Substitutions in a minibinder against NrfG

Target, the NrfG subunit of the formate-dependent nitrite reductase complex from Shimwellia blattae: MGKRWRCVFRGAAVMLVAGYLLVPRWQAVRQEQQRLMTPADELAGLQQKIQADPQNGALWALLGEYYLWRNAYGPALQAYRQALNTGEAPAQYYAALATVLYYQAGQQMTPAARTMLNRALELDPQEVTALMLQASSAFMQADYPQAIVLWQQILDTHSARINSRQIVDAINMARLMSTAQPAQSRTD

Starting binder, 63 residues: MAVERLKRLLRELKEADEAAAREGDTPASRRRRLLLKGQILNTEVMISVEEAQHREWRGEPPD

Predicted structure:
């Protein structure tokens, strides 16, 4: 009654037994090769692809992400600028560039970072990375009403990149901080 | 790594919040702790977004 998949296993078992003796050795060789790949090997492979197709903005953006993840902000900026120079760039490249500039400045919305952020939002008003950067900057400047508006907009994108509970918690914290601010009444 | 800098900031903010807690329960201490808790949460949000973006750029499935 609960054995309807045994016939499939009989044929697969024969193949699995033969592969059981050979496949583990081939998989071990593949795993060893993957373990031997270094960040330098990844970079060399990416550079080789770029040399073969230098007008591919996506390859330059991958190089920028490689450097950004490794805190190499200077090379990251150069790579993203090349991605923009290969043609029409999507909003996410401008948002990534804004992010690099923001962190390079010690989490400050410099004029350069602001310019790239604005370009991203002009191209896609719901670009999630740009909205998150904008919301975080507003929150750090104690502009809690603006941070709440932006986090609500981010929730409304329904992006799979978003931890909705975490964003709701951030909204609730900003509301609490907004009511806890001293009345900055303009009694003047 | 960008995420590692954010995680270092997160540790520093948590340490500052703990230090503020040991200073006693005063209106100034409570205000400072509220600010620190807000900054902690904002930093945690940014870490989550950066990690999700990194997975997306490499074609990894979301968590």
């Amino acid at each position: 009654m609960g054995k309807r998949w045994r016939c499939v296993f009989r044929g697969a078992a024969v193949m699995l037994v033969a592969g059981y003796l050979l496949v583990p050795r081939w998989q071990a060789v593949r795993q060893e090769q993957q373990r031997l790949m270094t960040p330098a090997d990844e970079l060399a492979g990416l550079q080789q692809k770029i040399q073969a197709d230098p007008q591919n903005g996506a390859l330059w953006a991958l190089l920028g992400e490689y450097y950004l993840w490794r805190n190499a902000y200077g090379p990251a900026l150069q790579a993203y600028r090349q991605a923009l120079n290969t043609g029409e760039a999507p909003a996410q490249y401008y948002a990534a560039l804004a992010t690099v500039l923001y962190y390079q400045a010690g989490q400050q919305m410099t004029p350069a970072a602001r310019t790239m952020l604005n370009r991203a939002l002009e191209l896609d008003p719901q670009e999630v990375t740009a909205l998150m950067l904008q919301a975080s900057s507003a929150f750090m400047q104690a502009d809690y009403p603006q941070a709440i508006v932006l986090w609500q907009q981010i929730l409304d994108t329904h992006s799979a990149r978003i931890n909705s509970r975490q964003i709701v918690d951030a909204i609730n914290m900003a509301r609490l901080m907004s009511t806890a601010q001293p009345a900055q009444s303009r009694t003047d | 790594m960008a995420v590692e800098r954010l995680k270092r900031l997160l540790r520093e903010l948590k340490e500052a919040d703990e230090a503020a807690a040991r200073e006693g329960d005063t209106p100034a201490s409570r205000r400072r702790r509220l600010l620190l808790k807000g900054q902690i949460l904002n930093t945690e949000v940014m870490i989550s977004v950066e990690e999700a973006q990194h997975r997306e750029w490499r074609g990894e499935p979301p968590d």

The site was largely helical. The binder's second helix ran from target Met173 and Met177, past Ser136 and Met132, to Arg161 and Glu65, while its N-terminal region lay near Trp69 and Tyr103. All structures and outcomes here were computed, not measured. Substituted residues are always the binder's, and their contact partners the target's.

1. The first candidate had tryptophan in place of Lys37, which grazed Met173, and arginine in place of Val45, which packed against Met132 and Gln166. The predicted effect was strongly negative. No reliable pose emerged, perhaps because a long, charged side chain fitted poorly in valine's space.

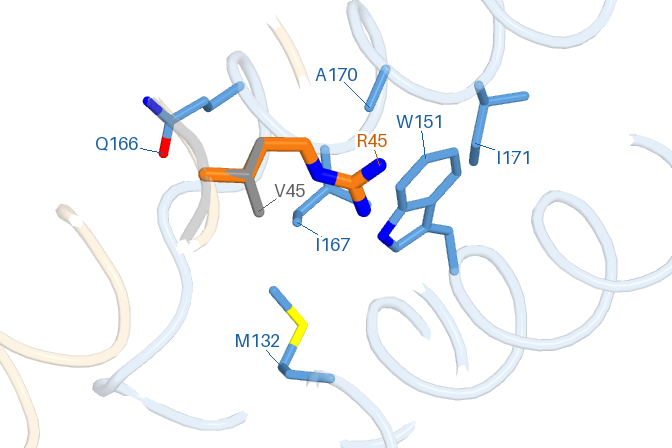
Arginine in place of Val45, overlaid on the earlier pose near Met132 and Gln166, with the old side chain gray, the new orange and target residues blue. Only one of the repeated predictions is pictured each time, with dashes for its possible hydrogen bonds; the text counts only contacts that most of the models share.

2. Leucine went in place of Arg5, alanine in place of Lys37 and phenylalanine in place of Leu41. The first two had scarcely reached the target; Leu41 lay against Asp169 and Met173. The calculation disfavored the set. Leu5 gained Tyr73, but Phe41 kept only Met173, suggesting leucine fitted better there.

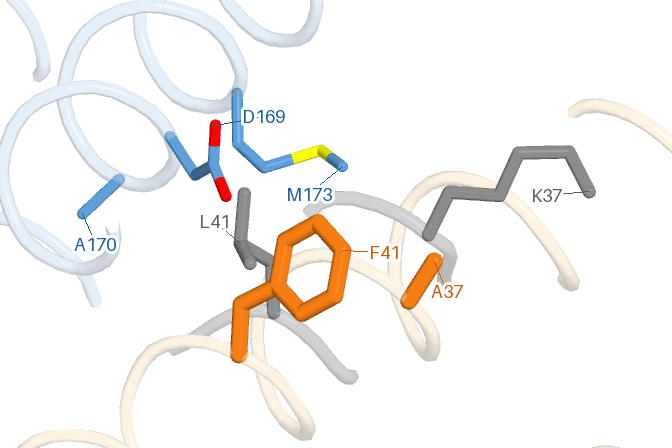
Phenylalanine in place of Leu41 and alanine in place of Lys37, with target Asp169 and Met173.

3. This candidate carried glutamine in place of Met1, arginine in place of Asn42 and glycine in place of Ser48. Met1 had contacted Trp69, while Asn42 and Ser48 hydrogen-bonded to Ser136 and Gln166, respectively. It was a much poorer predicted binder, with no dependable placement. Disrupting those hydrogen bonds may have contributed.

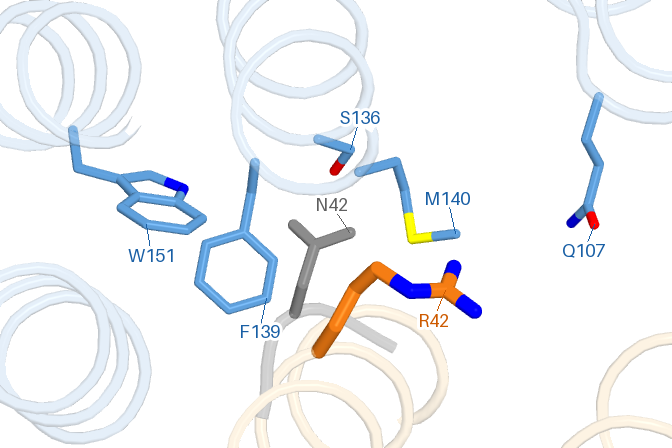
Arginine in place of Asn42, with target Ser136 and Phe139.

4. Threonine was tried in place of His54, which hydrogen-bonded to Glu65 and touched Trp69, and histidine in place of Trp57, which rested on Ala61, Glu65 and Gln92. Binding became far less likely, by the model. The pose was uncertain; smaller side chains presumably covered less of this surface.

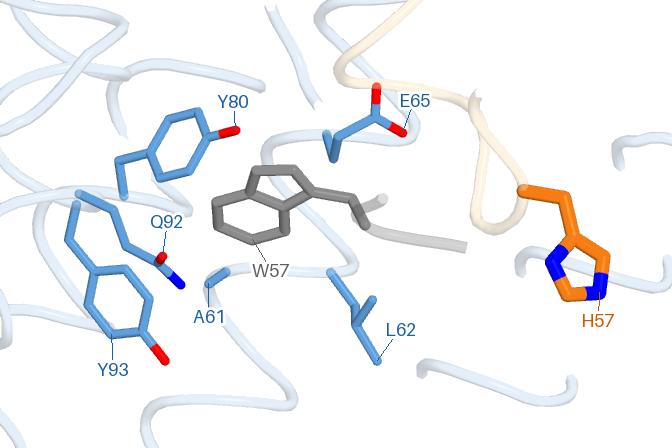
Histidine in place of Trp57, overlaid on the earlier pose near target Ala61, Glu65 and Gln92.

5. Methionine stood in place of Leu9, glutamate in place of Gly38 and arginine in place of Glu56. Leu9 had brushed Gln107, Gly38 sat near Phe139, Met173 and Met177, and Glu56 paired with Arg161. The combination was computed to be very unfavorable and gave no trustworthy pose. Charge beside nonpolar residues, or repulsion from Arg161, could explain it.

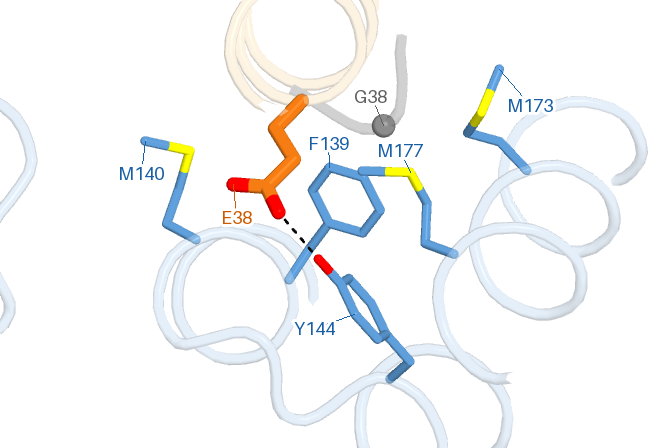
Glutamate in place of Gly38, with target Phe139, Met173 and Met177.

6. Next came threonine in place of Val3, which touched Trp69, and proline in place of Val45, which met Met132 and Gln166. The calculation heavily disfavored them and left the placement unresolved. Proline lacks a backbone amide hydrogen and may have distorted the helix.

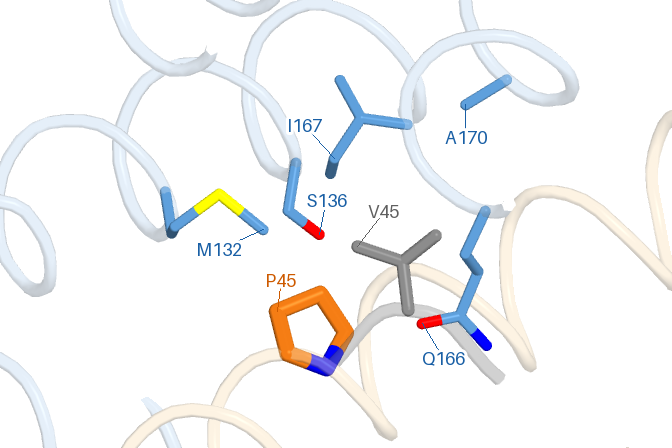
Proline in place of Val45, overlaid on the earlier pose near target Met132 and Gln166.

7. Aspartate was put in place of Ala2, loosely near Leu68, Asn71 and Tyr73, and lysine in place of Glu56, the partner of Arg161. The predicted effect was sharply negative, with no settled pose. As in candidate 5, reversing the charge facing Arg161 was a plausible cause.

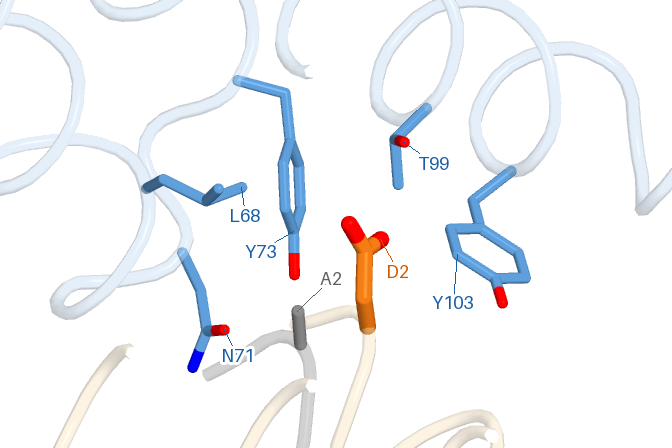
Aspartate in place of Ala2, with target Leu68, Asn71 and Tyr73.

8. This candidate had valine in place of Met46, which packed against Met132 and Ser136, and arginine in place of Glu50, which skimmed Trp69, Thr99 and Tyr103. Predicted binding was about unchanged, and neither was kept. Val46 lost Ser136 while Arg50 formed a salt bridge with Glu65, possibly offsetting effects.

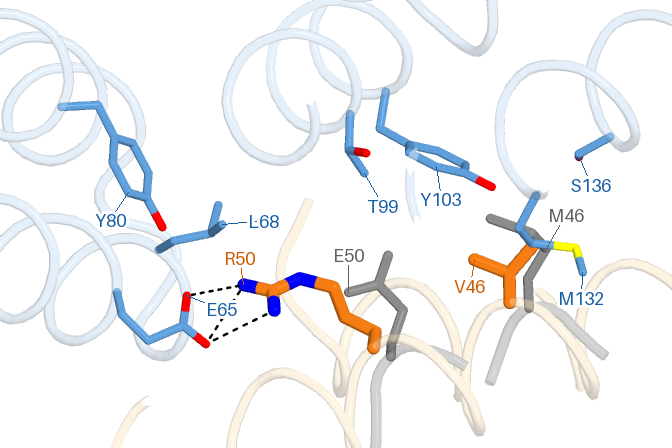
Valine in place of Met46 and arginine in place of Glu50, with target Glu65, Met132 and Ser136.

9. Glutamine in place of Val45, the neighbor of Met132 and Gln166, accompanied histidine in place of Trp57, which covered Ala61, Glu65 and Gln92. The model made this candidate far less likely to bind. No firm pose resulted, and either substitution might have cost nonpolar packing.

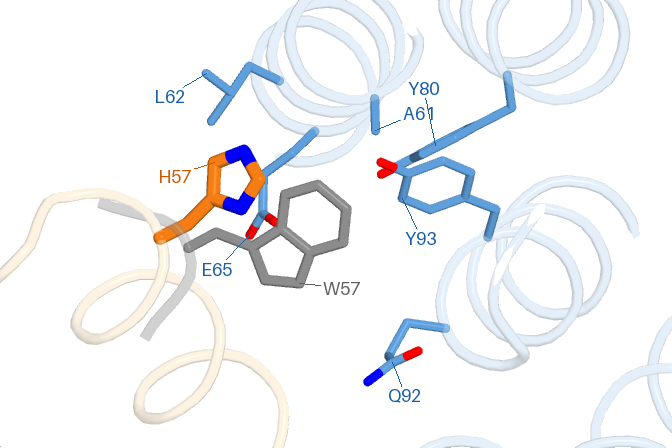
Histidine in place of Trp57, with target Ala61, Glu65 and Gln92.

10. Tryptophan went in place of both Met1 and Met46, and alanine in place of Val49. Met1 had touched Trp69, and the other two Met132. The result was a poorer predicted binder whose position was uncertain. Crowding at 46 or a gap at 49 may have spoiled the fit.

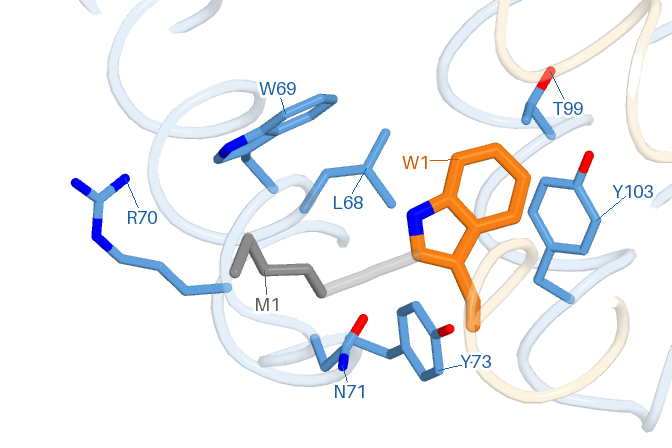
Tryptophan in place of Met1, overlaid on the earlier pose near target Trp69.

11. Glutamate was introduced in place of Arg31, lysine in place of Glu44 and arginine in place of His54. Arg31 had no lasting contact, Glu44 grazed Gln166, and His54 engaged Glu65 and Trp69. The set was computed to be strongly favorable and became the working design. Glu31 and Lys44 made only glancing contacts, and Arg54 kept Trp69 but lost the Glu65 hydrogen bond. Elsewhere, binder Arg5 gained a hydrogen bond to Gln107 and Val45 reached Trp151, while Leu6 left Tyr103 and Gln39 left Met140. These shifts did not clearly explain the gain.

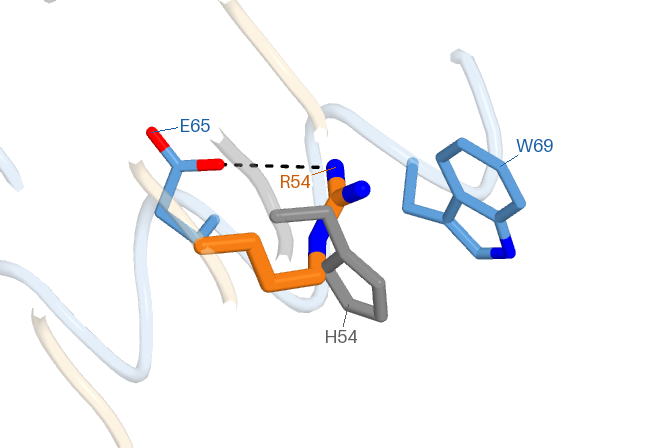
Arginine in place of His54, with target Glu65 and Trp69.

12. The working design received valine in place of Met1, tyrosine in place of Met46 and tryptophan in place of Gln53. Met1 had engaged Trp69 and Asn71, Met46 lay on Met132, Leu133 and Ser136, and Gln53 hydrogen-bonded to Thr129 and Arg161. The calculation strongly disfavored this candidate and could not place it reliably. Two bulky rings may have crowded the interface.

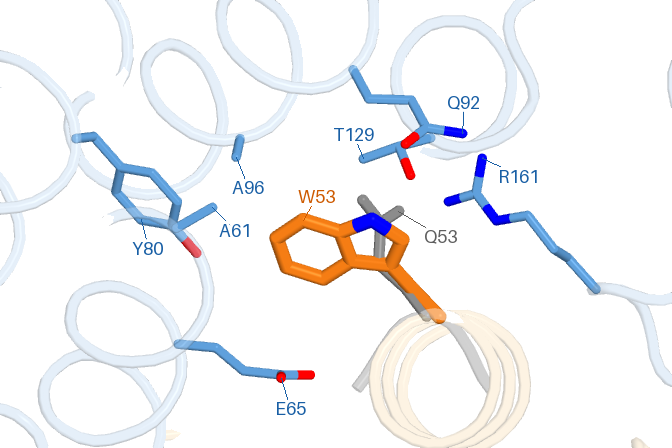
Tryptophan in place of Gln53, with target Thr129 and Arg161.

13. Asparagine stood in place of Met1, glutamine in place of Glu31 and isoleucine in place of Val49. Met1 had met Trp69 and Asn71, Glu31 brushed Gln181 and Gln184, and Val49 contacted Val128, Thr129 and Met132. The predicted effect was negative. Asn1 added a hydrogen bond to Trp69's backbone, but Ile49 and binder Gln53 both lost Thr129, suggesting a disturbed fit there.

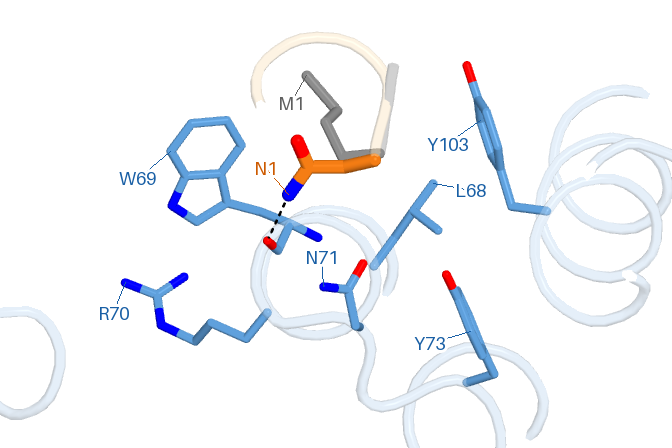
Asparagine in place of Met1, with target Trp69 and Asn71.

14. Isoleucine went in place of Leu34 and Leu35, both against Met177, and histidine in place of Asn42, hydrogen-bonded to Ser136. This was a far poorer predicted binder, lacking a credible pose. Histidine may have been too large, and isoleucine's branching suits helices less than leucine's.

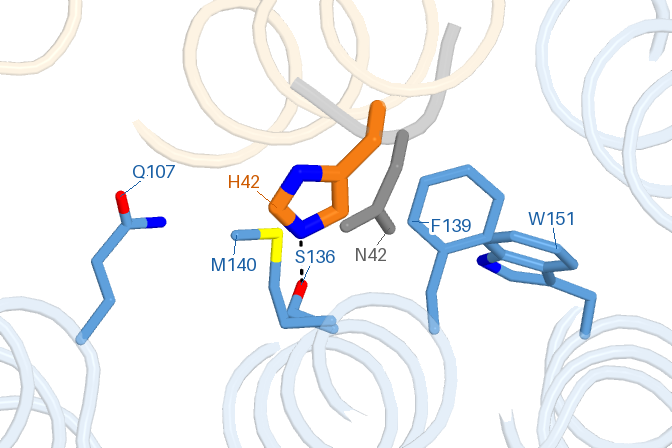
Histidine in place of Asn42, with target Ser136 and Phe139.

15. Tyrosine was tried in place of Leu34, which packed against Met173, Leu176 and Met177, and aspartate in place of Val49, which met Val128, Thr129 and Met132. The pair was computed to be unfavorable. Asp49 hydrogen-bonded to Thr129 and paired with Arg161, but Tyr34 only skimmed the methionines, a loss that probably mattered more.

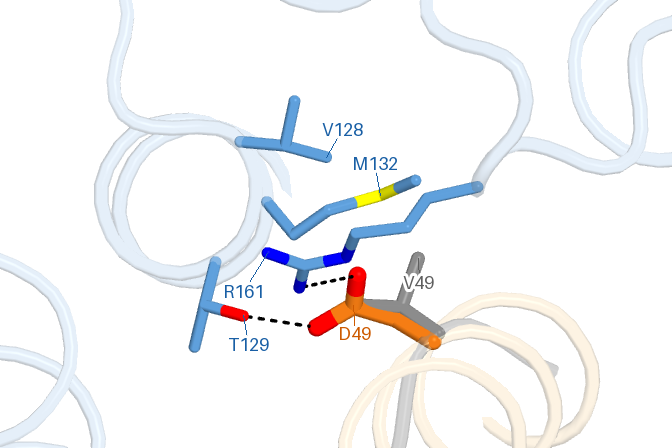
Aspartate in place of Val49, with target Thr129, Met132 and Arg161.

16. This candidate had leucine in place of Ala28, which made no stable contact, and lysine in place of Leu35, which rested on Met177. The model showed no appreciable change, so the working design stayed. Leu28 remained uninvolved and Lys35 only grazed Met177, suggesting that this contact was dispensable.

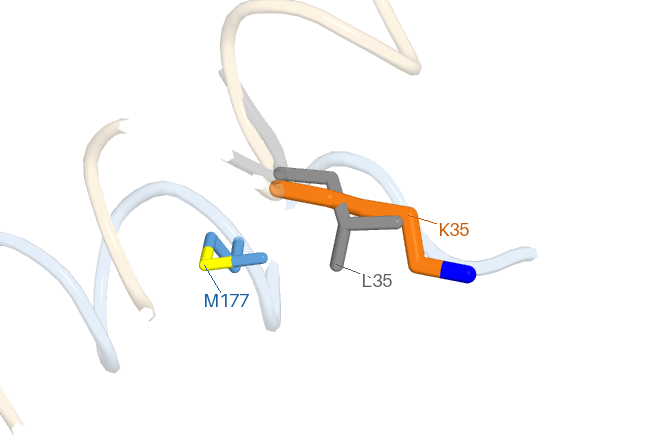
Lysine in place of Leu35, with target Met177.

17. Glycine in place of Ala2, which brushed Tyr103, joined aspartate in place of Val49, which contacted Val128, Thr129 and Met132. The calculation favored the pair, and both were kept. Asp49 again engaged Thr129 and Arg161, now with binder Leu34 intact. Binder Leu6, Gln39 and Arg54 regained Tyr103, Met140 and Glu65, respectively, while Met1 lost Trp69 and Asn71, and Arg5 its Gln107 hydrogen bond. The new salt bridge plausibly helped, though glycine may also have let the N-terminus resettle.

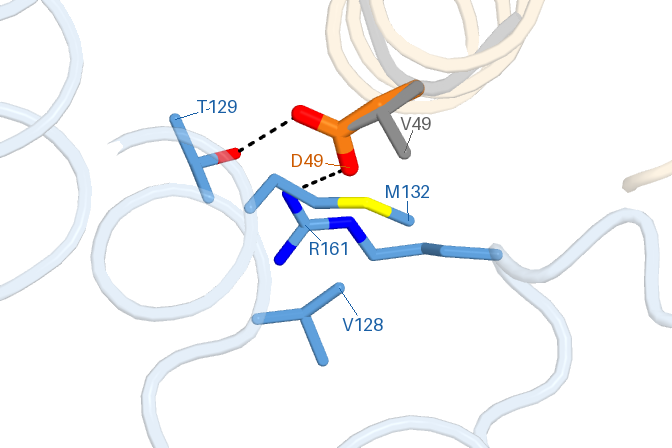
Aspartate in place of Val49, with target Thr129, Met132 and Arg161.

The best design, a far better predicted binder than the start and with a confidently modelled interface, combined Gly2, Glu31, Lys44, Asp49 and Arg54: MGVERLKRLLRELKEADEAAAREGDTPASRERRLLLKGQILNTKVMISDEEAQRREWRGEPPD

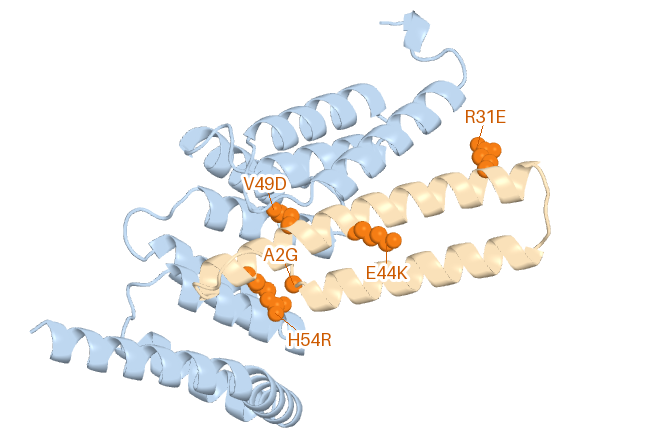
The final complex, with the target pale blue, the binder pale orange and side chains differing from the start as orange spheres.

The predictions favored an interface carried mainly by the binder's second helix, though every position was tested alongside others. Nonpolar side chains suited several spots: Leu34 on target Leu176 and Met177, Leu41 on Met173, a compact Val45 on Met132, and a broad Trp57 against Ala61, Leu62 and Tyr93. Binder Asn42, Ser48 and Gln53 supplied hydrogen bonds to Ser136, Gln166 and Thr129, respectively. Acidic Asp49 and Glu56 complemented target Arg161, and Arg54 formed a salt bridge with Glu65. The first helix added Leu6 and Leu9 against Tyr103.

The calculations argued against positive charge at binder position 56, larger residues at 42, polar residues or proline at 45, histidine at 57, and aromatic rings at 34, 41, 46 or 53. Positions 28, 35 and 50 appeared more tolerant.